# Side-chain swaps in a nanobody against a response regulatory domain

The target was a response regulatory domain-containing protein from Alphaproteobacteria.

Target sequence, possibly one domain of the protein: MESIDLAQRRILVVEDEPLLAFDIIEQIEAHNGVALGPVTTLEAGLKALSEMHPDAAIINIHLGPKLVYELADRLLDQEVPFIFASSELRQDIPDRYNSVPLHAKPIDMVKAAAGLMKHGAAQAGE

Starting nanobody, numbered sequentially along the chain: QVQLQESGGGLVQAGGSLRLSCAASGNISSDTVMGWYRQAPGKEREFVAAIRGKRRTIYADSVKGRFTISRDNAKNTVYLQMNSLKPEDTAVYYCASPSLGYWGQGTQVTVSS

The two are predicted to dock like this:
């Protein structure tokens, strides 16, 4: 059986579908991570980023009537690793996010973990 | 294929109780998240409650303390016990399994004042 260890990383969950958010949270906790949230709106996501200082994030693209992209840009600027959890097609996502992993829902945390464990130049001698 | 069948809806007076059941046809892992959503006329569908395993549960704020989700893995069934019902709880209630991508057909709950 393949297992992963999120190593107590604090992972912000931005998902407006509560049952899907609960699934993601339960998978984070089952693999030794710390789930932050869930938050369900762009505004709550921006506030959580500034106040909670997450180590990584899992974000949906559609948050009610708004798209997540302002938050995604902030995550890129702050070098917080993140993945998209979305049914969107890669071709419909702006090119500036081409390096951001895109995972279909429901999320498979074993497959998603690599995108959440990238920590700046993690190989930087450490 | 897994199919979800809701039952237990009906008409009840405010302050009353109902128990909804969601039977799954087929084998569902105890690690599968199961839950309930509801949709009132003219409103968007909203989350009610979810369960993973036997004891990992989450509730919408509007139902905390009044509703209890539980499951019986031997019967492949999830329950929603709804107490202290209010007219605002009137809706079609849907059982769902997001990991399996399945939704039930819905059961009507009507709470009269």
């Amino acid at each position: 059986m393949e297992s992963i260890d999120l190593a107590q990383r604090r992972i912000l969950v931005v998902e407006d579908e509560p049952l899907l958010a609960f699934d993601i949270i339960e998978q984070i906790e089952a693999h030794n991570g710390v789930a932050l949230g869930p938050v369900t709106t762009l505004e709550a996501g921006l506030k959580a980023l500034s106040e909670m200082h997450p180590d990584a994030a899992i974000i949906n693209i559609h948050l009610g009537p708004k798209l997540v992209y302002e938050l995604a840009d902030r995550l890129l600027d702050q070098e917080v690793p993140f993945i998209f959890a979305s049914s969107e097609l890669r071709q419909d996502i702006p090119d500036r996010y081409n390096s951001v992993p895109l995972h279909a829902k429901p999320i498979d945390m074993v497959k998603a973990a690599a995108g959440l464990m990238k920590h700046g130049a993690a190989q930087a001698g450490e | 294929q897994v199919q979800l069948q809701e039952s237990g809806g009906g008409l009840v007076q405010a302050g009353g109780s109902l128990r909804l059941s969601c039977a799954a046809s087929g084998n569902i892992s105890s690690d599968t998240v199961m839950g309930w959503y509801r949709q009132a006329p003219g409103k968007e569908r909203e989350f009610v409650a979810a369960i993973r395993g036997k004891r990992r549960t989450i509730y919408a704020d509007s139902v905390k303390g009044r509703f209890t989700i539980s499951r019986d893995n031997a019967k492949n069934t999830v329950y929603l016990q709804m107490n202290s019902l209010k007219p605002e709880d009137t809706a079609v209630y849907y059982c769902a399994s997001p990991s399996l991508g399945y939704w039930g057909q819905g059961t009507q709950v009507t709470v009269s004042s």

None of these binders was made or assayed, and every structure and binding effect was computed.

## R56Y

The first mutant replaced R56, in the nanobody's CDR2, with tyrosine. The arginine had no assignable contacts, because the starting design could not be placed reliably on the target. The swap was predicted to destabilize the complex. The mutant's placement was also uncertain, so the start remained the working design.

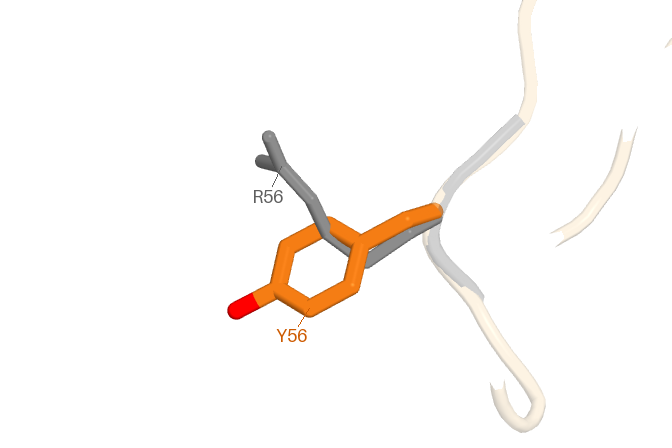
R56Y, with the old binder overlaid on the new pose, the old side chain gray and the new one orange; target residues, blue in these close-ups, are too distant to appear. Here and below, any dashes link polar atoms that lie close in one sampled model; the description keeps to bonds found in a majority of the models.

## R56H

The same arginine, still without known partners, became histidine. Predicted affinity fell. No dependable pose emerged, and although both swaps had traded a flexible, charged side chain for a ring, no contact explained the losses.

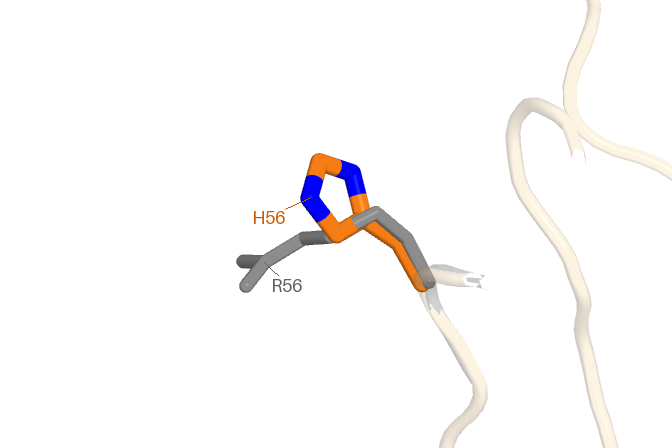
R56H, with the old binder overlaid and no target residue near enough to draw.

## V33I

In CDR1, V33, whose contacts were likewise unknown, was lengthened to isoleucine. Given V33I, the mutant was expected to fall short of the working design. Its binding mode stayed unresolved, leaving only a tentative inference that extra hydrocarbon was unhelpful here.

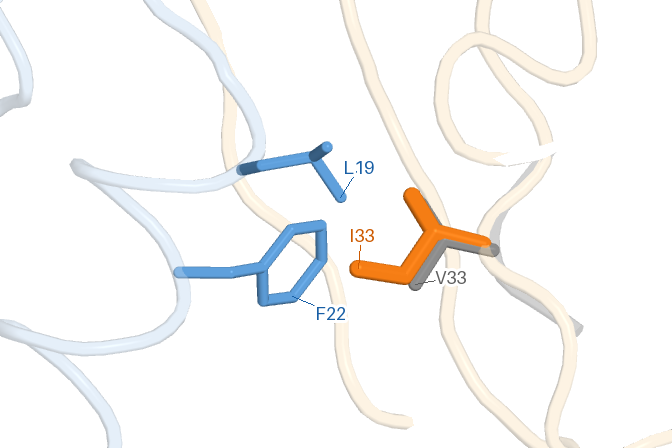
V33I beside target L19 and F22, with the old binder overlaid.

## A50S

A50 in CDR2 had no established partner, and serine added a hydroxyl to it. Once A50S was made, the modelled interaction was undermined. Burying an unpaired hydroxyl is costly, but the pose was too uncertain to show whether that had happened.

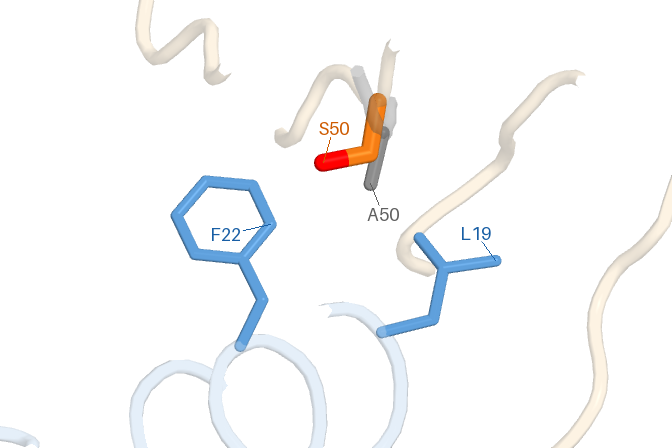
A50S near target L19 and F22.

## R52Y

Tyrosine next replaced R52, another CDR2 arginine with undefined contacts. The computed outcome was a less stable complex. The lost positive charge may have mattered against this acidic target, though no trustworthy pose supported the idea.

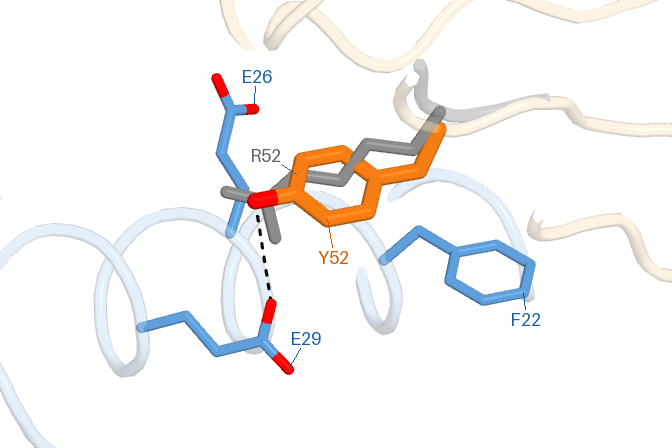
R52Y with target F22, E26 and E29, with the old binder overlaid.

## S99V

In CDR3, S99, which had no identifiable partner, became hydrophobic valine. Predicted affinity stayed about level. The mutant could nevertheless be placed on the target, with V99 against target L20 and P106. This suggested a nonpolar patch within reach of the loop, but the swap was not kept.

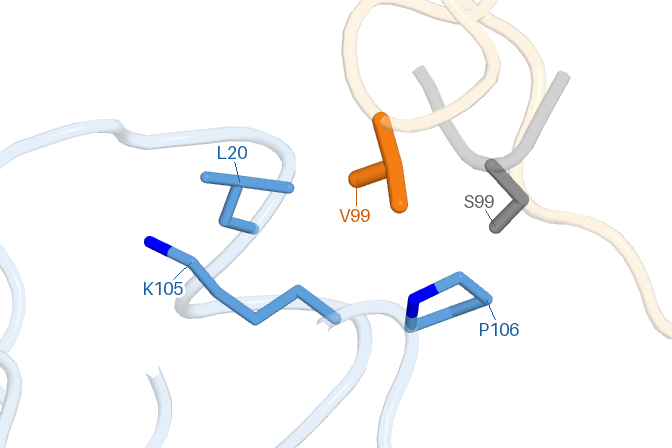
S99V with target L20, K105 and P106, with the old binder overlaid.

## A50L

A50, still lacking defined contacts, was enlarged to leucine. With A50L, the mutant was expected roughly to equal the working design, which was retained. The pose remained unsettled, although the contrast with serine hinted that this position tolerated bulk better than polarity.

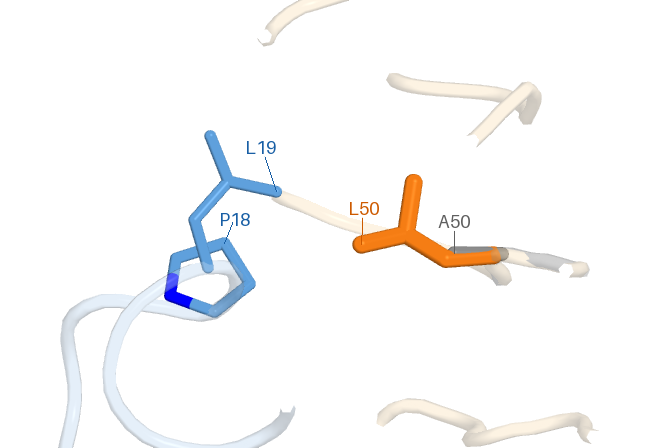
A50L near target P18 and L19, with the old binder overlaid.

## I58R and S99F

This mutant combined I58R in CDR2 with S99F in CDR3, where neither original residue had a known partner. Once both swaps were made, the predicted interaction was strengthened, and the mutant became the working design.

R58 lay against F22 on a target helix, while F99 met target L20, D23, K105 and P106. The phenylalanine ring plausibly covered more of the patch that valine had reached, and arginine can lie flat against an aromatic ring. Neither swap was tried alone, so the credit could not be divided.

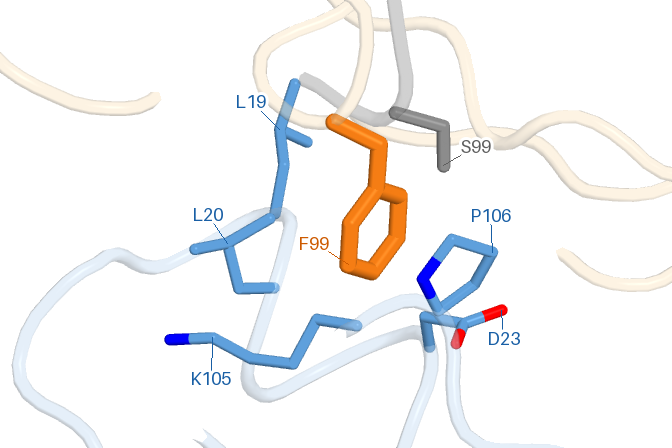
S99F with target L19, L20, D23, K105 and P106, with the old binder overlaid.

## R58W

The new R58, resting on target F22, was exchanged for tryptophan. The swap was predicted to destabilize the complex severely, and it was rejected. The binder no longer had a credible placement, perhaps because a broad, rigid ring could not fit where a flexible chain had.

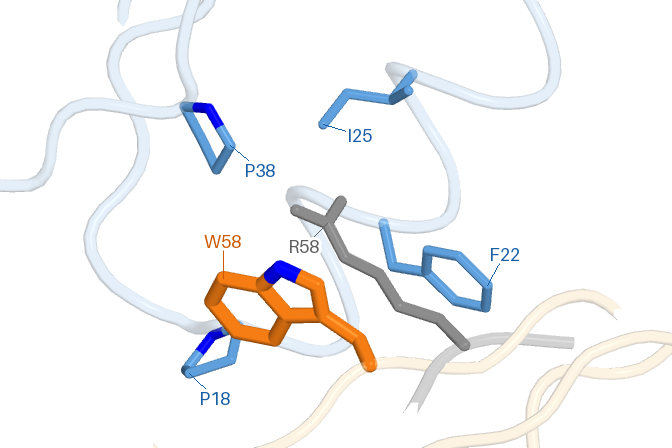
R58W with target P18, F22, I25 and P38.

## P98V

P98 in CDR3, which contacted target L19, became valine. Predicted affinity rose sharply, and the swap was carried forward.

V98 sat against target L20, D23 and P106, and the binder's L100 gained contact with target E17 and L20. In exchange, the binder's F47 left target L19, F99 left target L20, and R52 lost a salt bridge to target D23. Removing proline's backbone constraint probably let the loop resettle with a branched hydrophobic side chain on the nonpolar patch, outweighing those losses.

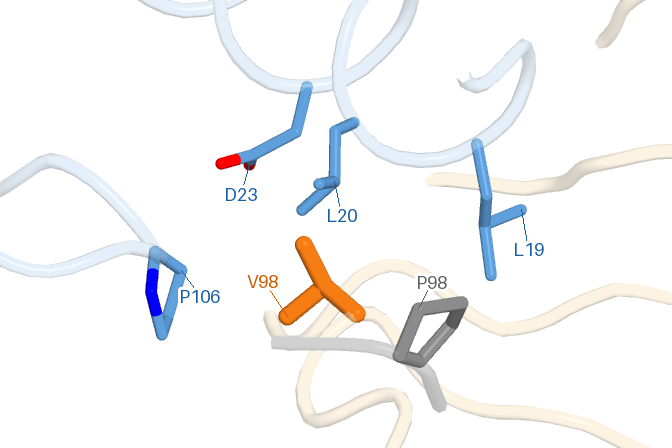
P98V with target L19, L20, D23 and P106, with the old binder overlaid.

## V33T

V33 now lay against target L19, F22 and D23, and was replaced with threonine, which is similar in shape but carries a hydroxyl. Given V33T, the mutant was expected to surpass the working design, and it took over that role.

T33 kept those neighbors and added a hydrogen bond to D23, while the binder's R52 regained its salt bridge to the same aspartate. Threonine apparently suited a boundary between nonpolar and charged surface, offering a methyl to one and a hydroxyl to the other. Isoleucine, tried in the starting design, could not have supplied that bond.

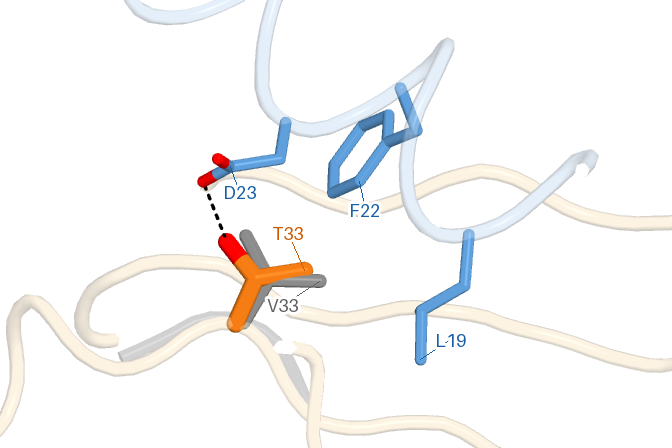
V33T with target L19, F22 and D23.

## R56N and S97I

R56, which leaned on target E26 and formed a salt bridge with it, became asparagine, while S97 in CDR3, which only grazed target L19, became isoleucine. Once both swaps were made, the modelled interaction was badly undermined, and the pair was discarded. No reliable pose survived. Isoleucine may have crowded the interface near L19, but its effect could not be separated from that of asparagine.

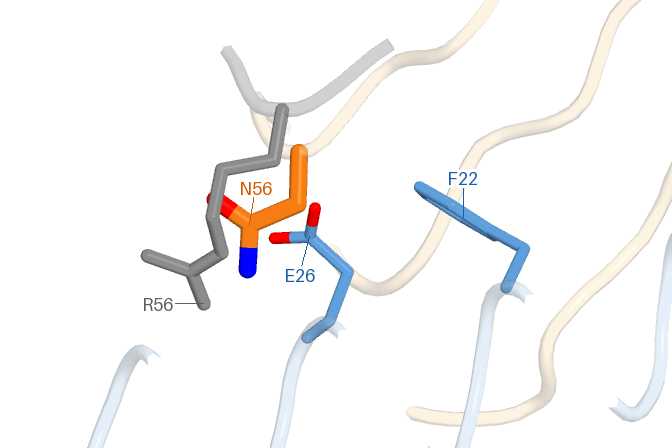
R56N with target F22 and E26.

## V98F and F99W

Two CDR3 residues were enlarged together: V98, which touched target L20, D23 and P106, to phenylalanine, and F99, which touched P106, to tryptophan. The computed outcome was a far less stable complex, so neither swap was kept.

F98 contacted target L19 and L20 but not D23 or P106, whereas W99 stayed on P106. The combined bulk probably disturbed the loop's close fit, although either ring could have been responsible.

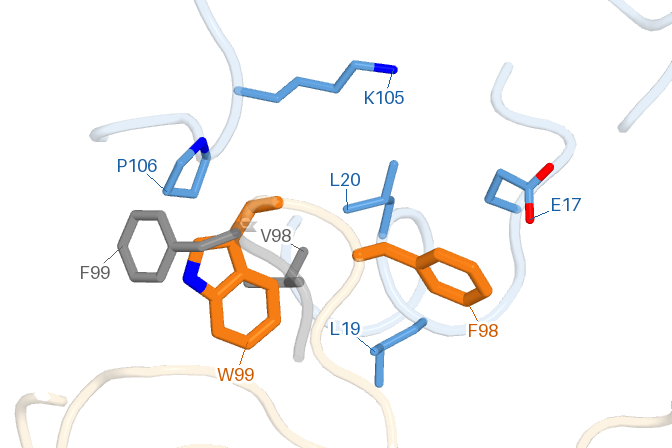
V98F and F99W with target E17, L19, L20, K105 and P106, with the old binder overlaid.

## R52K and T57K

Lysine replaced both R52 and T57 in CDR2. R52 had lain along target F22, E26 and Q27 and formed a salt bridge with D23, while T57 had only brushed F22. Predicted affinity was essentially flat, and the working design stood.

K52 lost Q27 but kept the other contacts, including the salt bridge, and K57 remained marginal. A long, positive side chain therefore seemed sufficient at position 52, consistent with the earlier setback from tyrosine.

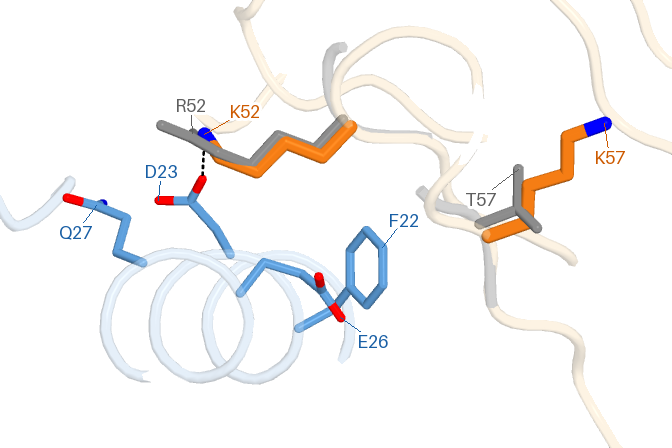
R52K and T57K with target F22, D23, E26 and Q27.

## R56K and R58Y

R56, paired with target E26, became lysine, and R58, against target F22, became tyrosine. Given these swaps, the mutant was expected to fall far short of the working design. It could not be positioned with confidence and was dropped. Since lysine preserved the charge and tryptophan had already fared poorly at position 58, the tyrosine was the likelier cause, though this was not isolated.

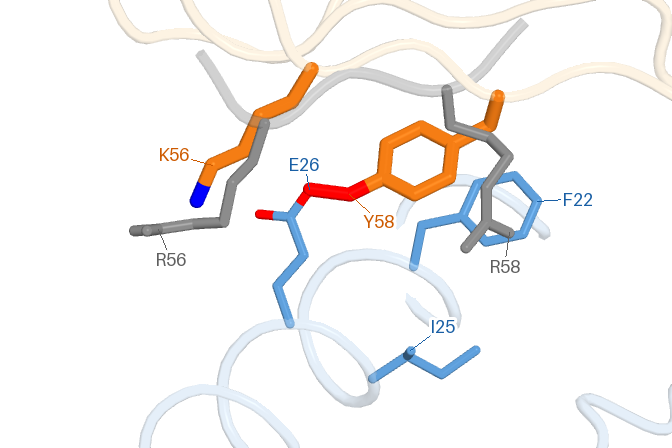
R56K and R58Y with target F22, I25 and E26.

## R58G

Glycine removed the R58 side chain that rested on target F22. Once R58G was made, the predicted interaction was largely preserved, and the working design kept its arginine. G58 made only glancing contact with F22, implying that the arginine contributed little in this background. Avoiding a bulky ring here apparently mattered more than making a contact.

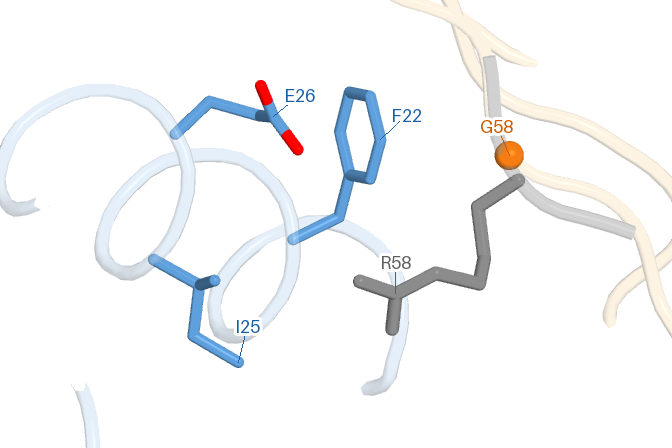
R58G with target F22, I25 and E26.

## G35Q

G35 in CDR1, in faint contact with target L19, was replaced with glutamine. The swap was predicted to destabilize the complex greatly and was not adopted. The pose became unreliable, possibly because the glycine had left room for L19 that a long polar side chain then filled.

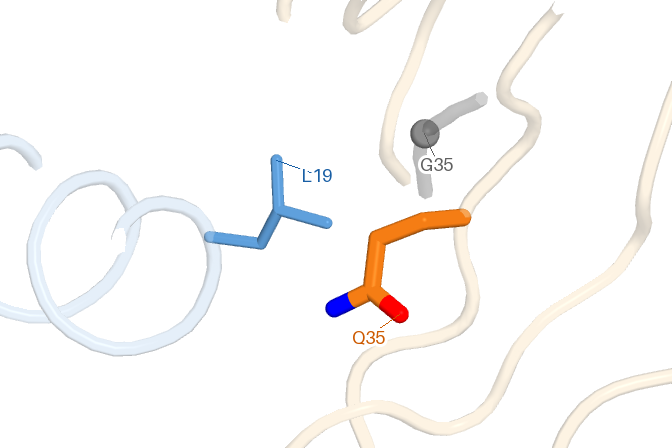
G35Q beside target L19.

## R56S

R56, with its salt bridge to target E26, was shortened to serine. Predicted affinity hardly moved, and the arginine was retained. S56 still touched E26 and formed a hydrogen bond with it, apparently an adequate substitute. Positive charge thus seemed dispensable here, so its loss alone was a doubtful explanation for the earlier declines at this position.

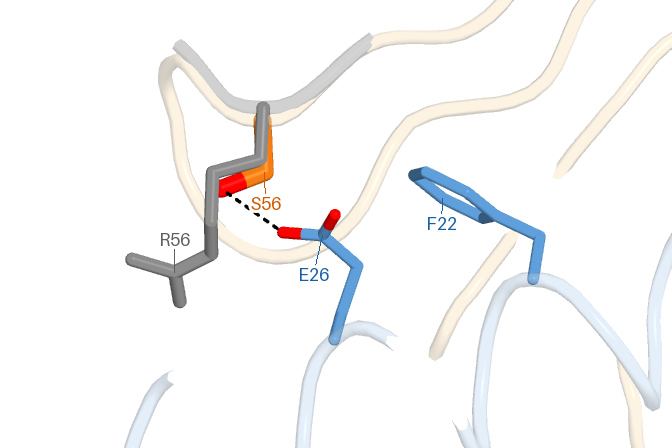
R56S with target F22 and E26.

## The final design

The best design carried V33T, I58R, P98V and S99F. It was predicted to bind far better than the start, although its modelled interface was only moderately confident.

Final nanobody: QVQLQESGGGLVQAGGSLRLSCAASGNISSDTTMGWYRQAPGKEREFVAAIRGKRRTRYADSVKGRFTISRDNAKNTVYLQMNSLKPEDTAVYYCASVFLGYWGQGTQVTVSS

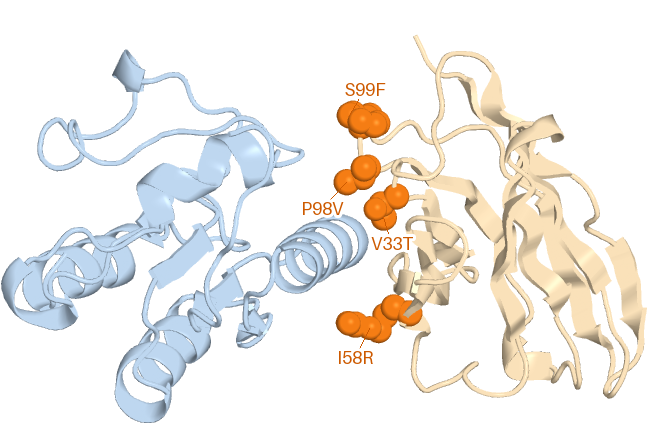
The final complex, with the target pale blue, the binder pale orange and side chains that differ from the start as orange spheres.

## What the predictions favored

The target offered a helical face, nonpolar at L19, L20 and F22 and acidic at D23 and E26, with E17 and P106 in flanking loops. In CDR3, the predictions favored a compact hydrophobic residue at binder position 98, against target L20, D23 and P106, with phenylalanine beside it at 99. Target D23 was best served by a small hydrogen-bond donor at binder position 33 and a long positive side chain at 52. At 56, either arginine or serine could engage target E26.

The binder's A50 and R58 bordered target F22, although the arginine was dispensable. In the framework, F47 contacted target P18, and Y37 formed hydrogen bonds with target E17 and the backbone of L19; neither was varied.

The predictions disfavored large aromatics at binder position 58, glutamine in place of G35, and enlarging 98 and 99 together. Mutants pairing R56N with S97I or R56K with R58Y also fared very poorly. Weaker evidence, from designs without a reliable pose, argued against rings at 52 or 56, isoleucine at 33 and serine at 50. Overall, the models favored closely fitting nonpolar side chains, polar partners for the target's acids, and little added bulk near its L19 and F22.